# Mutating a helical minibinder against a Bacillota ferredoxin-type protein

The starting design was a 75-residue, three-helix minibinder, modelled against a helical face of a 4Fe-4S ferredoxin-type domain-containing protein from Bacillota.

Target: MHAVRNIRLCTKDCLCLYVCPTGATDTETGQVDASKCIGCGICANACPSGAISMVPEKYPPQQKKDKRTTEHLNKLAASKVKQEAMAAAIGRGTADPVVKQFAAALERSNRLMAEDLYREAGYMLPQSRNTHELLMSMVSDDDKLPEDFPKESVRRLLDLLEVNE

Starting design: AEITVVALDSLRQVDQVVDAVLQFLQRAQDTKNPRGVRRFLQQVLERVEEIARRSNNPQVRRYVRFLEEAKLTEP

The two are predicted to dock like this:
Amino acid sequence: MHAVRNIRLCTKDCLCLYVCPTGATDTETGQVDASKCIGCGICANACPSGAISMVPEKYPPQQKKDKRTTEHLNKLAASKVKQEAMAAAIGRGTADPVVKQFAAALERSNRLMAEDLYREAGYMLPQSRNTHELLMSMVSDDDKLPEDFPKESVRRLLDLLEVNE
Amino acid sequence: AEITVVALDSLRQVDQVVDAVLQFLQRAQDTKNPRGVRRFLQQVLERVEEIARRSNNPQVRRYVRFLEEAKLTEP
Repeated sequence: MHAVRNIRLCTKDCLCLYVCPTGATDTETGQVDASKCIGCGICANACPSGAISMVPEKYPPQQKKDKRTTEHLNKLAASKVKQEAMAAAIGRGTADPVVKQFAAALERSNRLMAEDLYREAGYMLPQSRNTHELLMSMVSDDDKLPEDFPKESVRRLLDLLEVNE
Repeated sequence: AEITVVALDSLRQVDQVVDAVLQFLQRAQDTKNPRGVRRFLQQVLERVEEIARRSNNPQVRRYVRFLEEAKLTEP
């Protein structure tokens, strides 16, 4: 096992730097140096923002869920995504600080629910079939992509990671 | 394994409450009664917390925790 930092979640509290016995958490890229990491997990336990996770060297195959459960998870996750967007719009448009703060809390809560619901539905790293198919469709033909979407990097990722279902 | 089946009913209930709240806030952007809006939001949070408690699922409780942050602010 080794530690991985989610840079977007990191609040830069730097407790991981103080507790790491090998200095693996102190890097120019902001990512944990896997070659120095001994897998102790002390940094993950210390991180106040929960930005550090312990990951296996090799992911086990995903446990399949039945189609009915997966369909319910996808439908509910899509609802949370819609609610996240509504909460964000309300927060931008309101002058009331109580409503703004409540909308921000809803936005974050719905985002986290959607992420976990999609993960439960089997959308994990490109190792899952449904994530692989989604990424393939994005790089092949999708009008919704931003102009700066990194299609070549996604293609390389798809080549490097095998589906393990 | 149907690990999330018990939580799905609770998450659907939370989803319905959140949908109703968001539709209300979207329509009621005029804040002529900000104390009334605040009281309504507190009642919504209490309802969502009740649903989360009944689910007996720590993941559902985690999602509600962010809404509790709104309770800690502003007179």

Binder helix 1 ran along the target from Leu73 to Ile90, helix 2 reached target Val98 and Phe102, and helix 3 lay against the stretch from target Ala105 to Asp116. All structures and changes in binding described here were computed, not measured.

Each variant was made from the template, meaning the best design so far, and compared with it. Mutations always refer to the binder.

## 1. Asp15Ser

The binder bearing Asp15Ser underperformed the template in the predictions. On helix 1, Asp15 had formed a salt bridge with target Lys80, hydrogen-bonded to Ser79 and Gln83, and rested against Leu76. Serine still bonded to Gln83 and touched Lys80, but lost the rest. It probably lacked the charge and reach this polar patch calls for. The template kept Asp15.

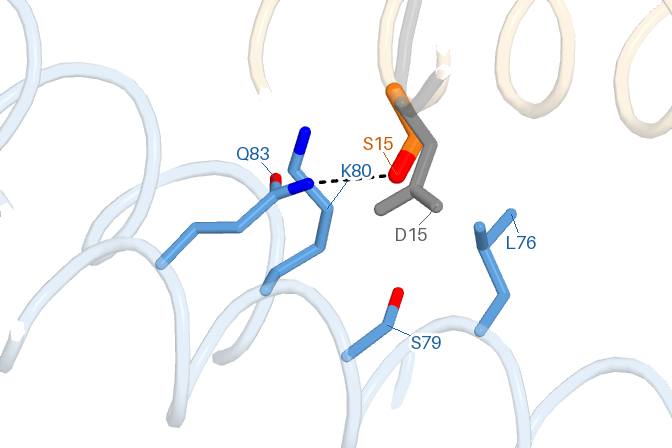
Asp15Ser with target Leu76, Ser79, Lys80 and Gln83; close-ups show the old side chain in gray, the new one in orange and target residues in blue. Each close-up shows one of several predicted models, with close polar atoms joined by dashes; some don't hold up in repeat predictions, and the text doesn't count them.

## 2. Val14Thr

Val14Thr likely disfavors complex formation, according to the modelling. Val14, on helix 1, had only grazed target Lys80 and Met113, and threonine made no lasting contact. Binder Leu67 also traded target Ala105 for Ser109. Replacing a methyl with a hydroxyl may have disturbed local packing, though such faint contacts explain little. Valine stayed.

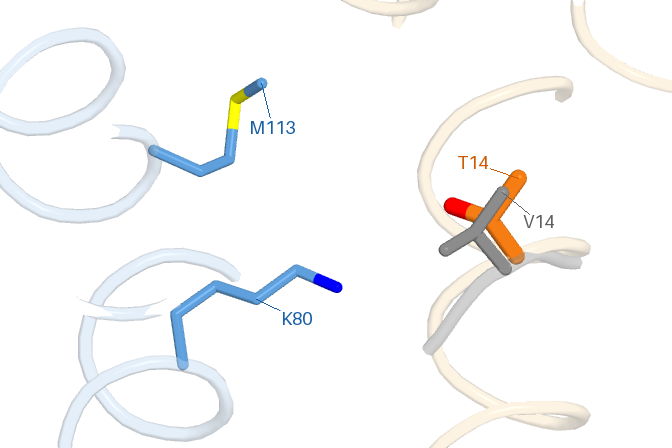
Val14Thr with target Lys80 and Met113.

## 3. Glu2Ile/Tyr63His/Phe66Arg

The Glu2Ile/Tyr63His/Phe66Arg variant's predicted grip on the target was far looser than before, and it could not be placed reliably. Binder Glu2 had been outside the interface. On helix 3, Tyr63 had lain against target Leu112 and Met113 and hydrogen-bonded to Ser109 and Asp116, while Phe66 covered Arg108, Ser109 and Leu112. Replacing both large rings may have removed too much packing, but no single mutation could be blamed. The set was discarded.

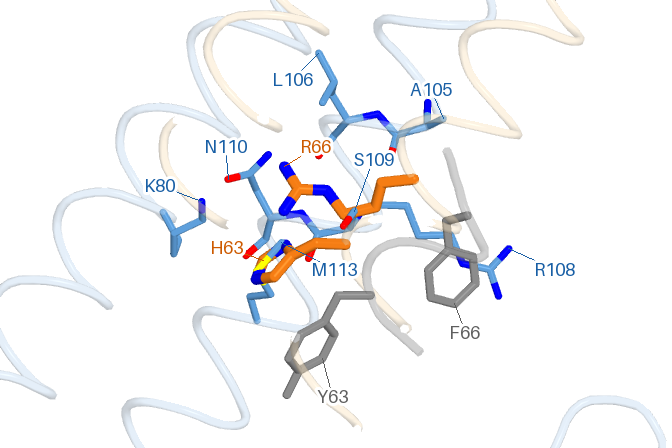
Phe66Arg and Tyr63His laid onto the template's pose, with target Lys80, Ala105, Leu106, Arg108, Ser109, Asn110 and Met113.

## 4. Leu11Asn

The predicted consequence of Leu11Asn was strengthened binding. Leu11, on helix 1, had nestled against target Leu76 and Met113, whereas asparagine only brushed these and Leu117. Elsewhere, binder Arg12 came to rest on target Leu76, and binder Gln59 on target Asp116. The smaller side chain may have let the surrounding helices settle differently, since its own contacts did not explain the gain. This variant became the template.

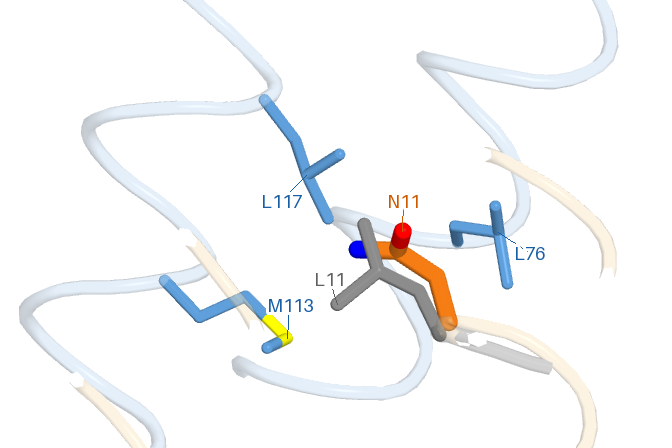
Leu11Asn with target Leu76, Met113 and Leu117.

## 5. Leu25Asp

Computed against the template, Leu25Asp was strongly negative for binding and left the binder's position uncertain. Leu25, on helix 1, had sat against target Ile90 and Val99. A carboxylate there would have to shed water with no charged partner to compensate, which probably made it a poor match. Leucine was retained.

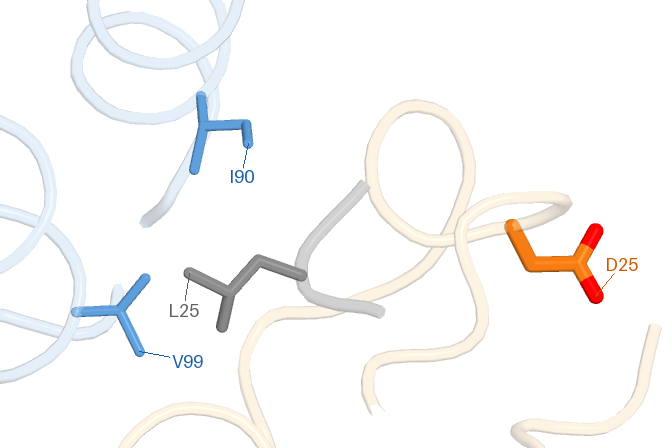
Leu25Asp laid onto the template's pose, with target Ile90 and Val99.

## 6. Leu22Met/Gln29Ala/Val37Leu

Leu22Met/Gln29Ala/Val37Leu greatly weakened the predicted interaction with the target. On helix 1, Leu22 had fitted among target Gln83, Met86, Ala87, Ile90 and Leu106, and methionine kept all but Ile90. Ala29 gave up glutamine's slight touch on that same residue, while Leu37, on helix 2, met target Val99 more fully than valine had.

The binder also shifted, and its Ala70 left target Gln101 and Phe102. Together the mutations seem to have upset the fit of this hydrophobic region, and none was kept.

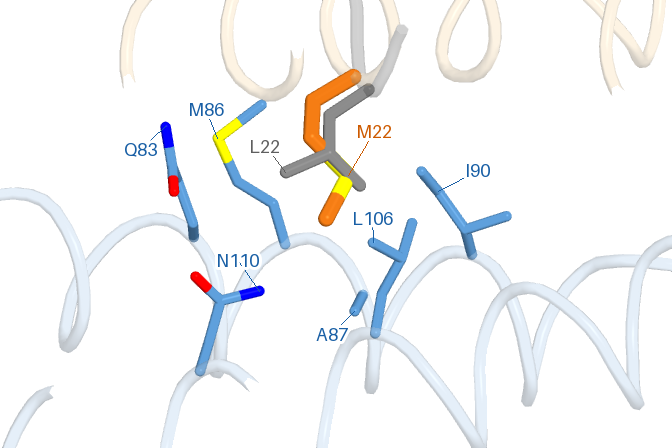
Leu22Met with target Gln83, Met86, Ala87, Ile90, Leu106 and Asn110.

## 7. Gln23Ser/Leu25His/Leu67Glu

The binder bearing Gln23Ser/Leu25His/Leu67Glu fell far short of the template in predicted binding, with no dependable placement on the target. Binder Gln23 had merely skimmed target Met86. Leu25, however, had covered target Ile90 and Val99, and Leu67, on helix 3, had covered Ala105 and Leu106. Polar groups on these nonpolar patches were a plausible cause, although their effects were not separated. The template was unchanged.

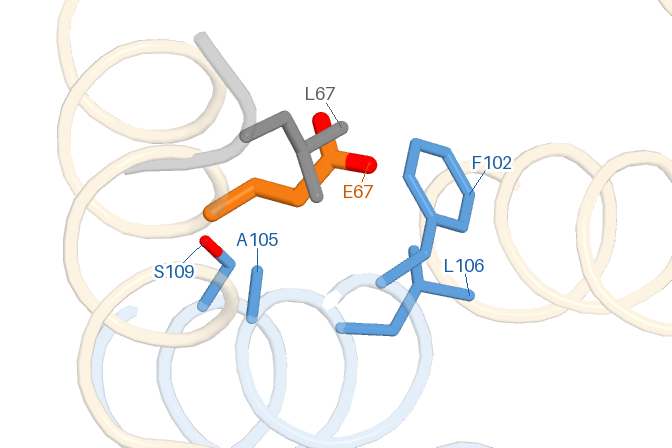
Leu67Glu laid onto the template's pose, with target Phe102, Ala105, Leu106 and Ser109.

## 8. Val18Lys

Val18Lys likely disfavors complex formation by a wide margin, and the modelling gave no trustworthy arrangement of the two chains. Val18, on helix 1, had been tucked against target Gln83 and Leu106. Lysine was probably too long for that space, and would have brought a positive charge near target Lys80. It was not carried forward.

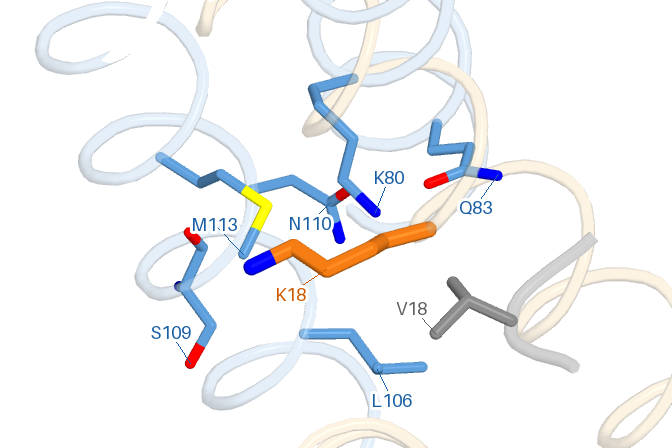
Val18Lys laid onto the template's pose, with target Lys80, Gln83, Leu106, Ser109, Asn110 and Met113.

## 9. Leu22His

The Leu22His variant's modelled grip was much looser than the template's, and its binding position was unresolved. Leucine had occupied the mostly nonpolar site formed by target Gln83, Met86, Ala87, Ile90 and Leu106. A flat, polar imidazole presumably matched neither its shape nor its chemistry. Leu22 stayed.

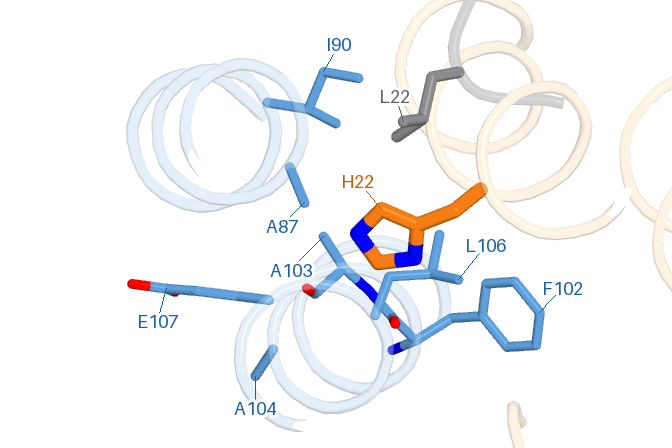
Leu22His laid onto the template's pose, with target Ala87, Ile90, Phe102, Ala103, Ala104, Leu106 and Glu107.

## 10. Leu41Tyr

The computed consequence of Leu41Tyr was weakened binding. Both side chains leaned from helix 2 onto target Phe102. With tyrosine, binder Leu25 also reached Phe102, and binder Val37 reached target Val98 and Val99. However, binder Val18 lost target Leu106, binder Leu22 lost target Ile90, and binder Arg38 lost a salt bridge to target Asp96. The bulkier ring appeared to rearrange the interface at a net cost, so leucine remained.

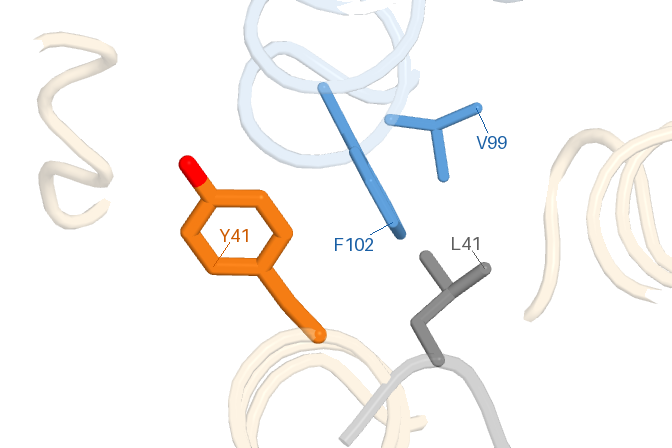
Leu41Tyr with target Val99 and Phe102.

## 11. Lys32Asn/Phe40Val/Glu69Arg

Computed against the template, Lys32Asn/Phe40Val/Glu69Arg came out positive for binding. Neither loop position 32 nor helix 2 position 40 held a stable target contact before or after. On helix 3, Glu69 had made a backbone hydrogen bond to target Gln101, which Arg69 did not keep.

Binder Tyr63 and Glu74 gained contact with target Leu106 and Val98, respectively, while binder Ile3 and Leu22 lost target Glu120 and Ile90. The benefit may have been indirect and could not be assigned to one mutation. All three entered the template.

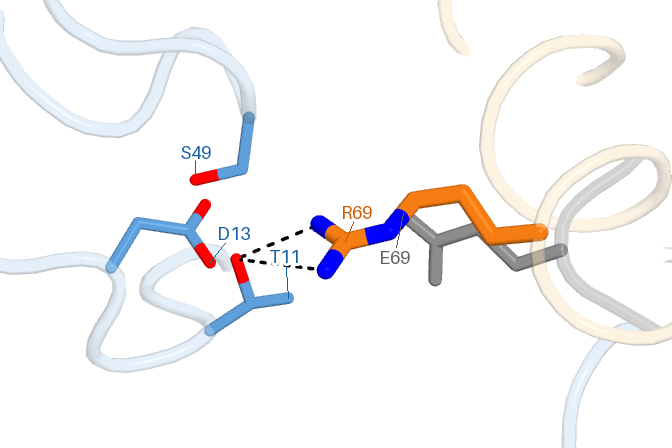
Glu69Arg, with the earlier binder laid onto the variant's pose, and target Thr11, Asp13 and Ser49.

## 12. Tyr63Phe

Tyr63Phe left the predicted strength of the interaction about the same. In this template, Tyr63 lay against target Leu106, Ser109, Asn110 and Met113. Phenylalanine preserved that packing and the backbone hydrogen bond to Ser109, but lost the hydrogen bond to Asn110. Binder Glu74 also left target Val98. The ring thus seemed to matter more than its hydroxyl. With no clear gain, the template kept tyrosine.

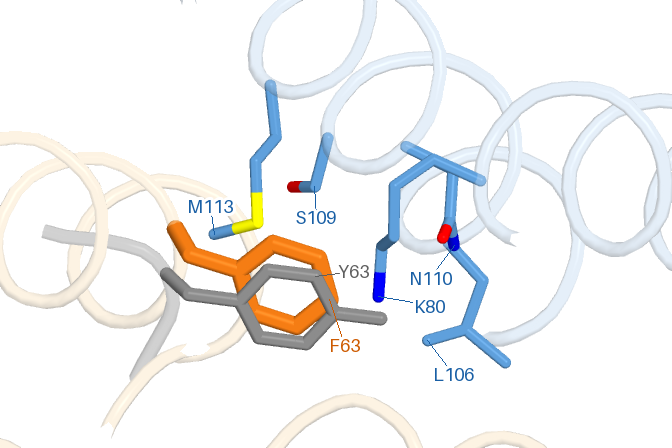
Tyr63Phe with target Lys80, Leu106, Ser109, Asn110 and Met113.

## 13. Asp19Gln/Arg62Glu/Leu67Tyr

The binder bearing Asp19Gln/Arg62Glu/Leu67Tyr was predicted to underperform the template. Gln19, on helix 1, turned a marginal contact with target Gln83 into a hydrogen bond. On helix 3, the charge reversal at position 62 removed a salt bridge to target Asp116, and Tyr67 touched only target Phe102, where leucine had also reached Ala105 and Leu106. Binder Tyr63 lost its backbone bond to target Ser109.

These losses may have outweighed the gains, which included a hydrogen bond from binder Gln59 to target Asp116. The mutations were dropped together.

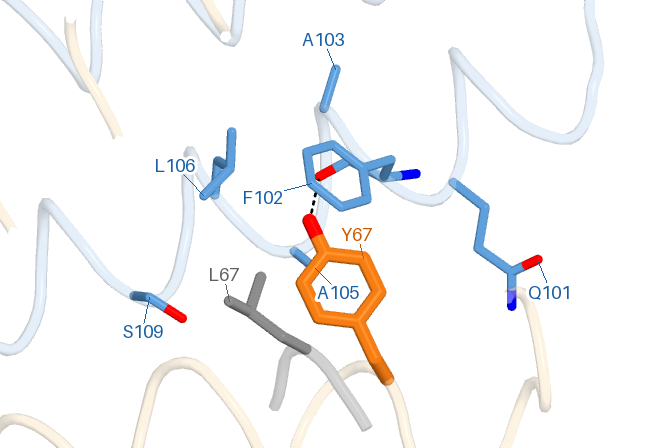
Leu67Tyr with target Gln101, Phe102, Ala103, Ala105, Leu106 and Ser109.

## 14. Phe66Arg

Phe66Arg likely favors complex formation, by the computed comparison. Phenylalanine had rested on target Arg108 and Leu112. Arginine kept Leu112 and both lay against and hydrogen-bonded to Ser109, suggesting that a long chain with a polar tip suited this partly polar surface. Binder Tyr63 exchanged target Leu106 for Lys80, and binder Leu72 replaced Glu74 against target Val98.

The same mutation had been part of variant 3, where its companions or the earlier template may have accounted for the poor result. Arg66 joined the template.

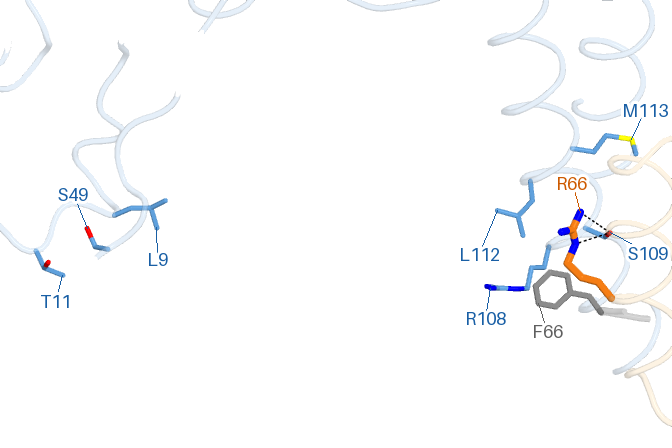
Phe66Arg with target Leu9, Thr11, Ser49, Arg108, Ser109, Leu112 and Met113.

## 15. Ala1Gln/Leu67Asn/Lys71Arg

The Ala1Gln/Leu67Asn/Lys71Arg variant's predicted hold on the target was much looser than before. At the binder's N-terminus, Gln1 added only glancing contact with target Asp66 and Thr69. Asn67 traded leucine's packing against target Ala105 and Leu106 for a hydrogen bond to Ser109. Arg71, in the loop after helix 3, lost lysine's light touch on target Val98 and Gln101.

Binder Arg12, Asp19 and Gln26 also lost contacts, while Leu25 and Thr73 gained some. The missing leucine was a reasonable suspect, but was not tested alone. The template stood.

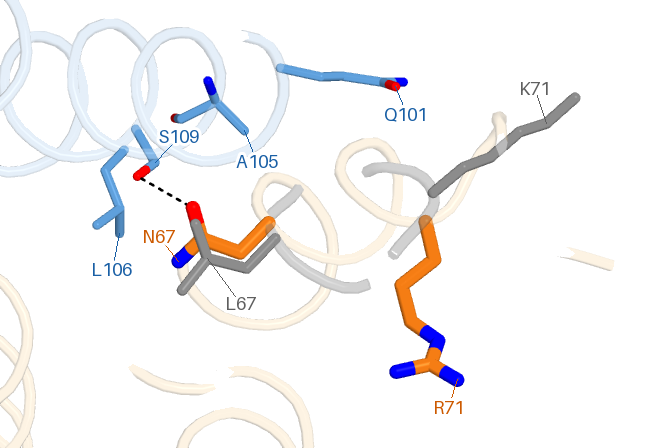
Leu67Asn and Lys71Arg with target Gln101, Ala105, Leu106 and Ser109.

## 16. Leu22Ile

The modelled consequence of Leu22Ile was greatly weakened binding, with no well-defined complex. Isoleucine matches leucine in size and hydrophobicity, but branches closer to the backbone and is less favorable in a helix. The site among target Gln83, Met86, Ala87, Ile90 and Leu106 therefore appeared to select for shape as well as nonpolar character. Leucine was kept.

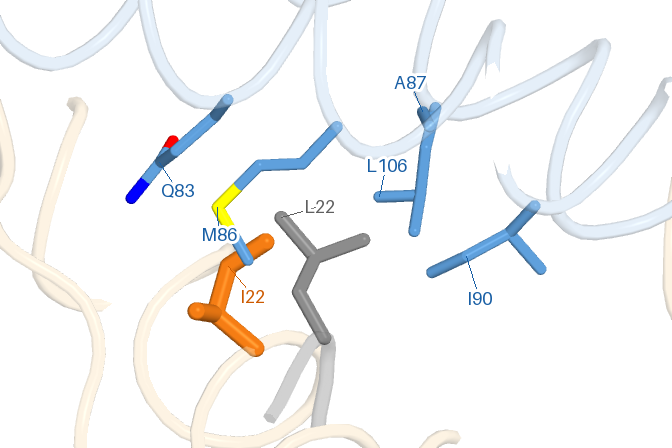
Leu22Ile laid onto the template's pose, with target Gln83, Met86, Ala87, Ile90 and Leu106.

## 17. Lys71Leu

Computed against the template, Lys71Leu was sharply negative for binding, and the binder could not be positioned with confidence. Lys71 had made only slight contact with target Val98 and Gln101, too little to explain so large an effect. The mutation was not adopted.

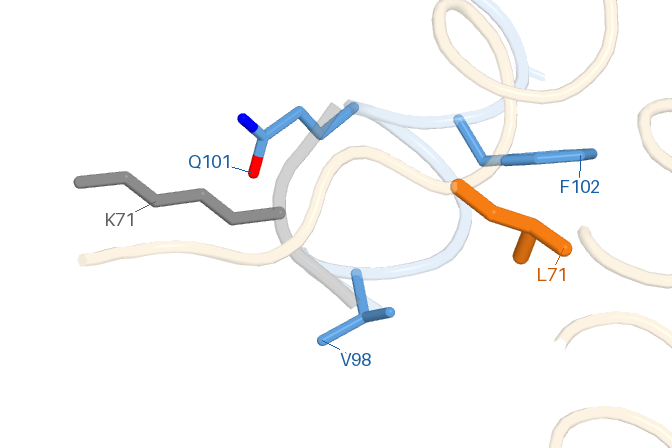
Lys71Leu laid onto the template's pose, with target Val98, Gln101 and Phe102.

## The final design

The best design was variant 14, which carried Leu11Asn/Lys32Asn/Phe40Val/Phe66Arg/Glu69Arg. Its predicted binding was far better than that of the starting design, and its interface was modelled with confidence.

Final design: AEITVVALDSNRQVDQVVDAVLQFLQRAQDTNNPRGVRRVLQQVLERVEEIARRSNNPQVRRYVRRLERAKLTEP

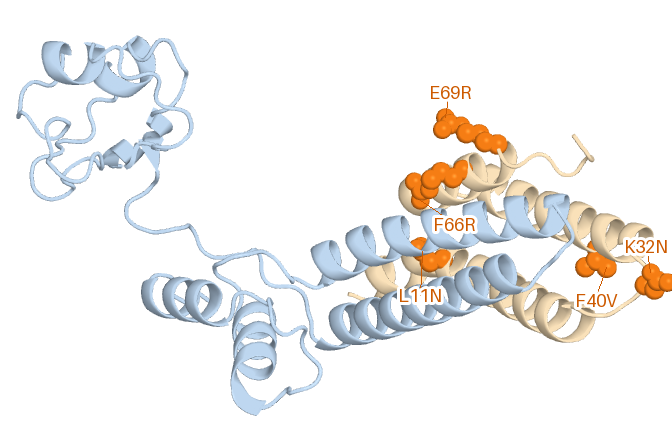
The final complex, with the target in pale blue, the binder in pale orange and side chains that differ from the start as orange spheres.

## What this target wants from a binder

The predictions favored closely fitted aliphatic side chains at the center of the interface: binder Val18 against target Leu106, Leu22 among target Met86, Ala87, Ile90 and Leu106, and Leu25 against target Ile90 and Val99. Leucine was preferred to tyrosine at binder position 41, beside target Phe102. Binder Leu67, over target Ala105 and Leu106, also seemed worth keeping, though it was changed only in combinations.

Around that center, they favored binder Asp15 to engage target Ser79, Lys80 and Gln83, either tyrosine or phenylalanine at position 63 near target Met113, and Arg66 against target Ser109 and Leu112. Asparagine did better than leucine at binder position 11. Binder Arg38 and Arg62 supplied salt bridges to target Asp96 and Asp116, although neither was tested alone.

The changes to avoid, on these predictions, were charged or polar groups at binder positions 18, 22 and 25, and even a change of branching at 22. Binder Val14 and Lys71 were also best left in place, despite having little contact with the target.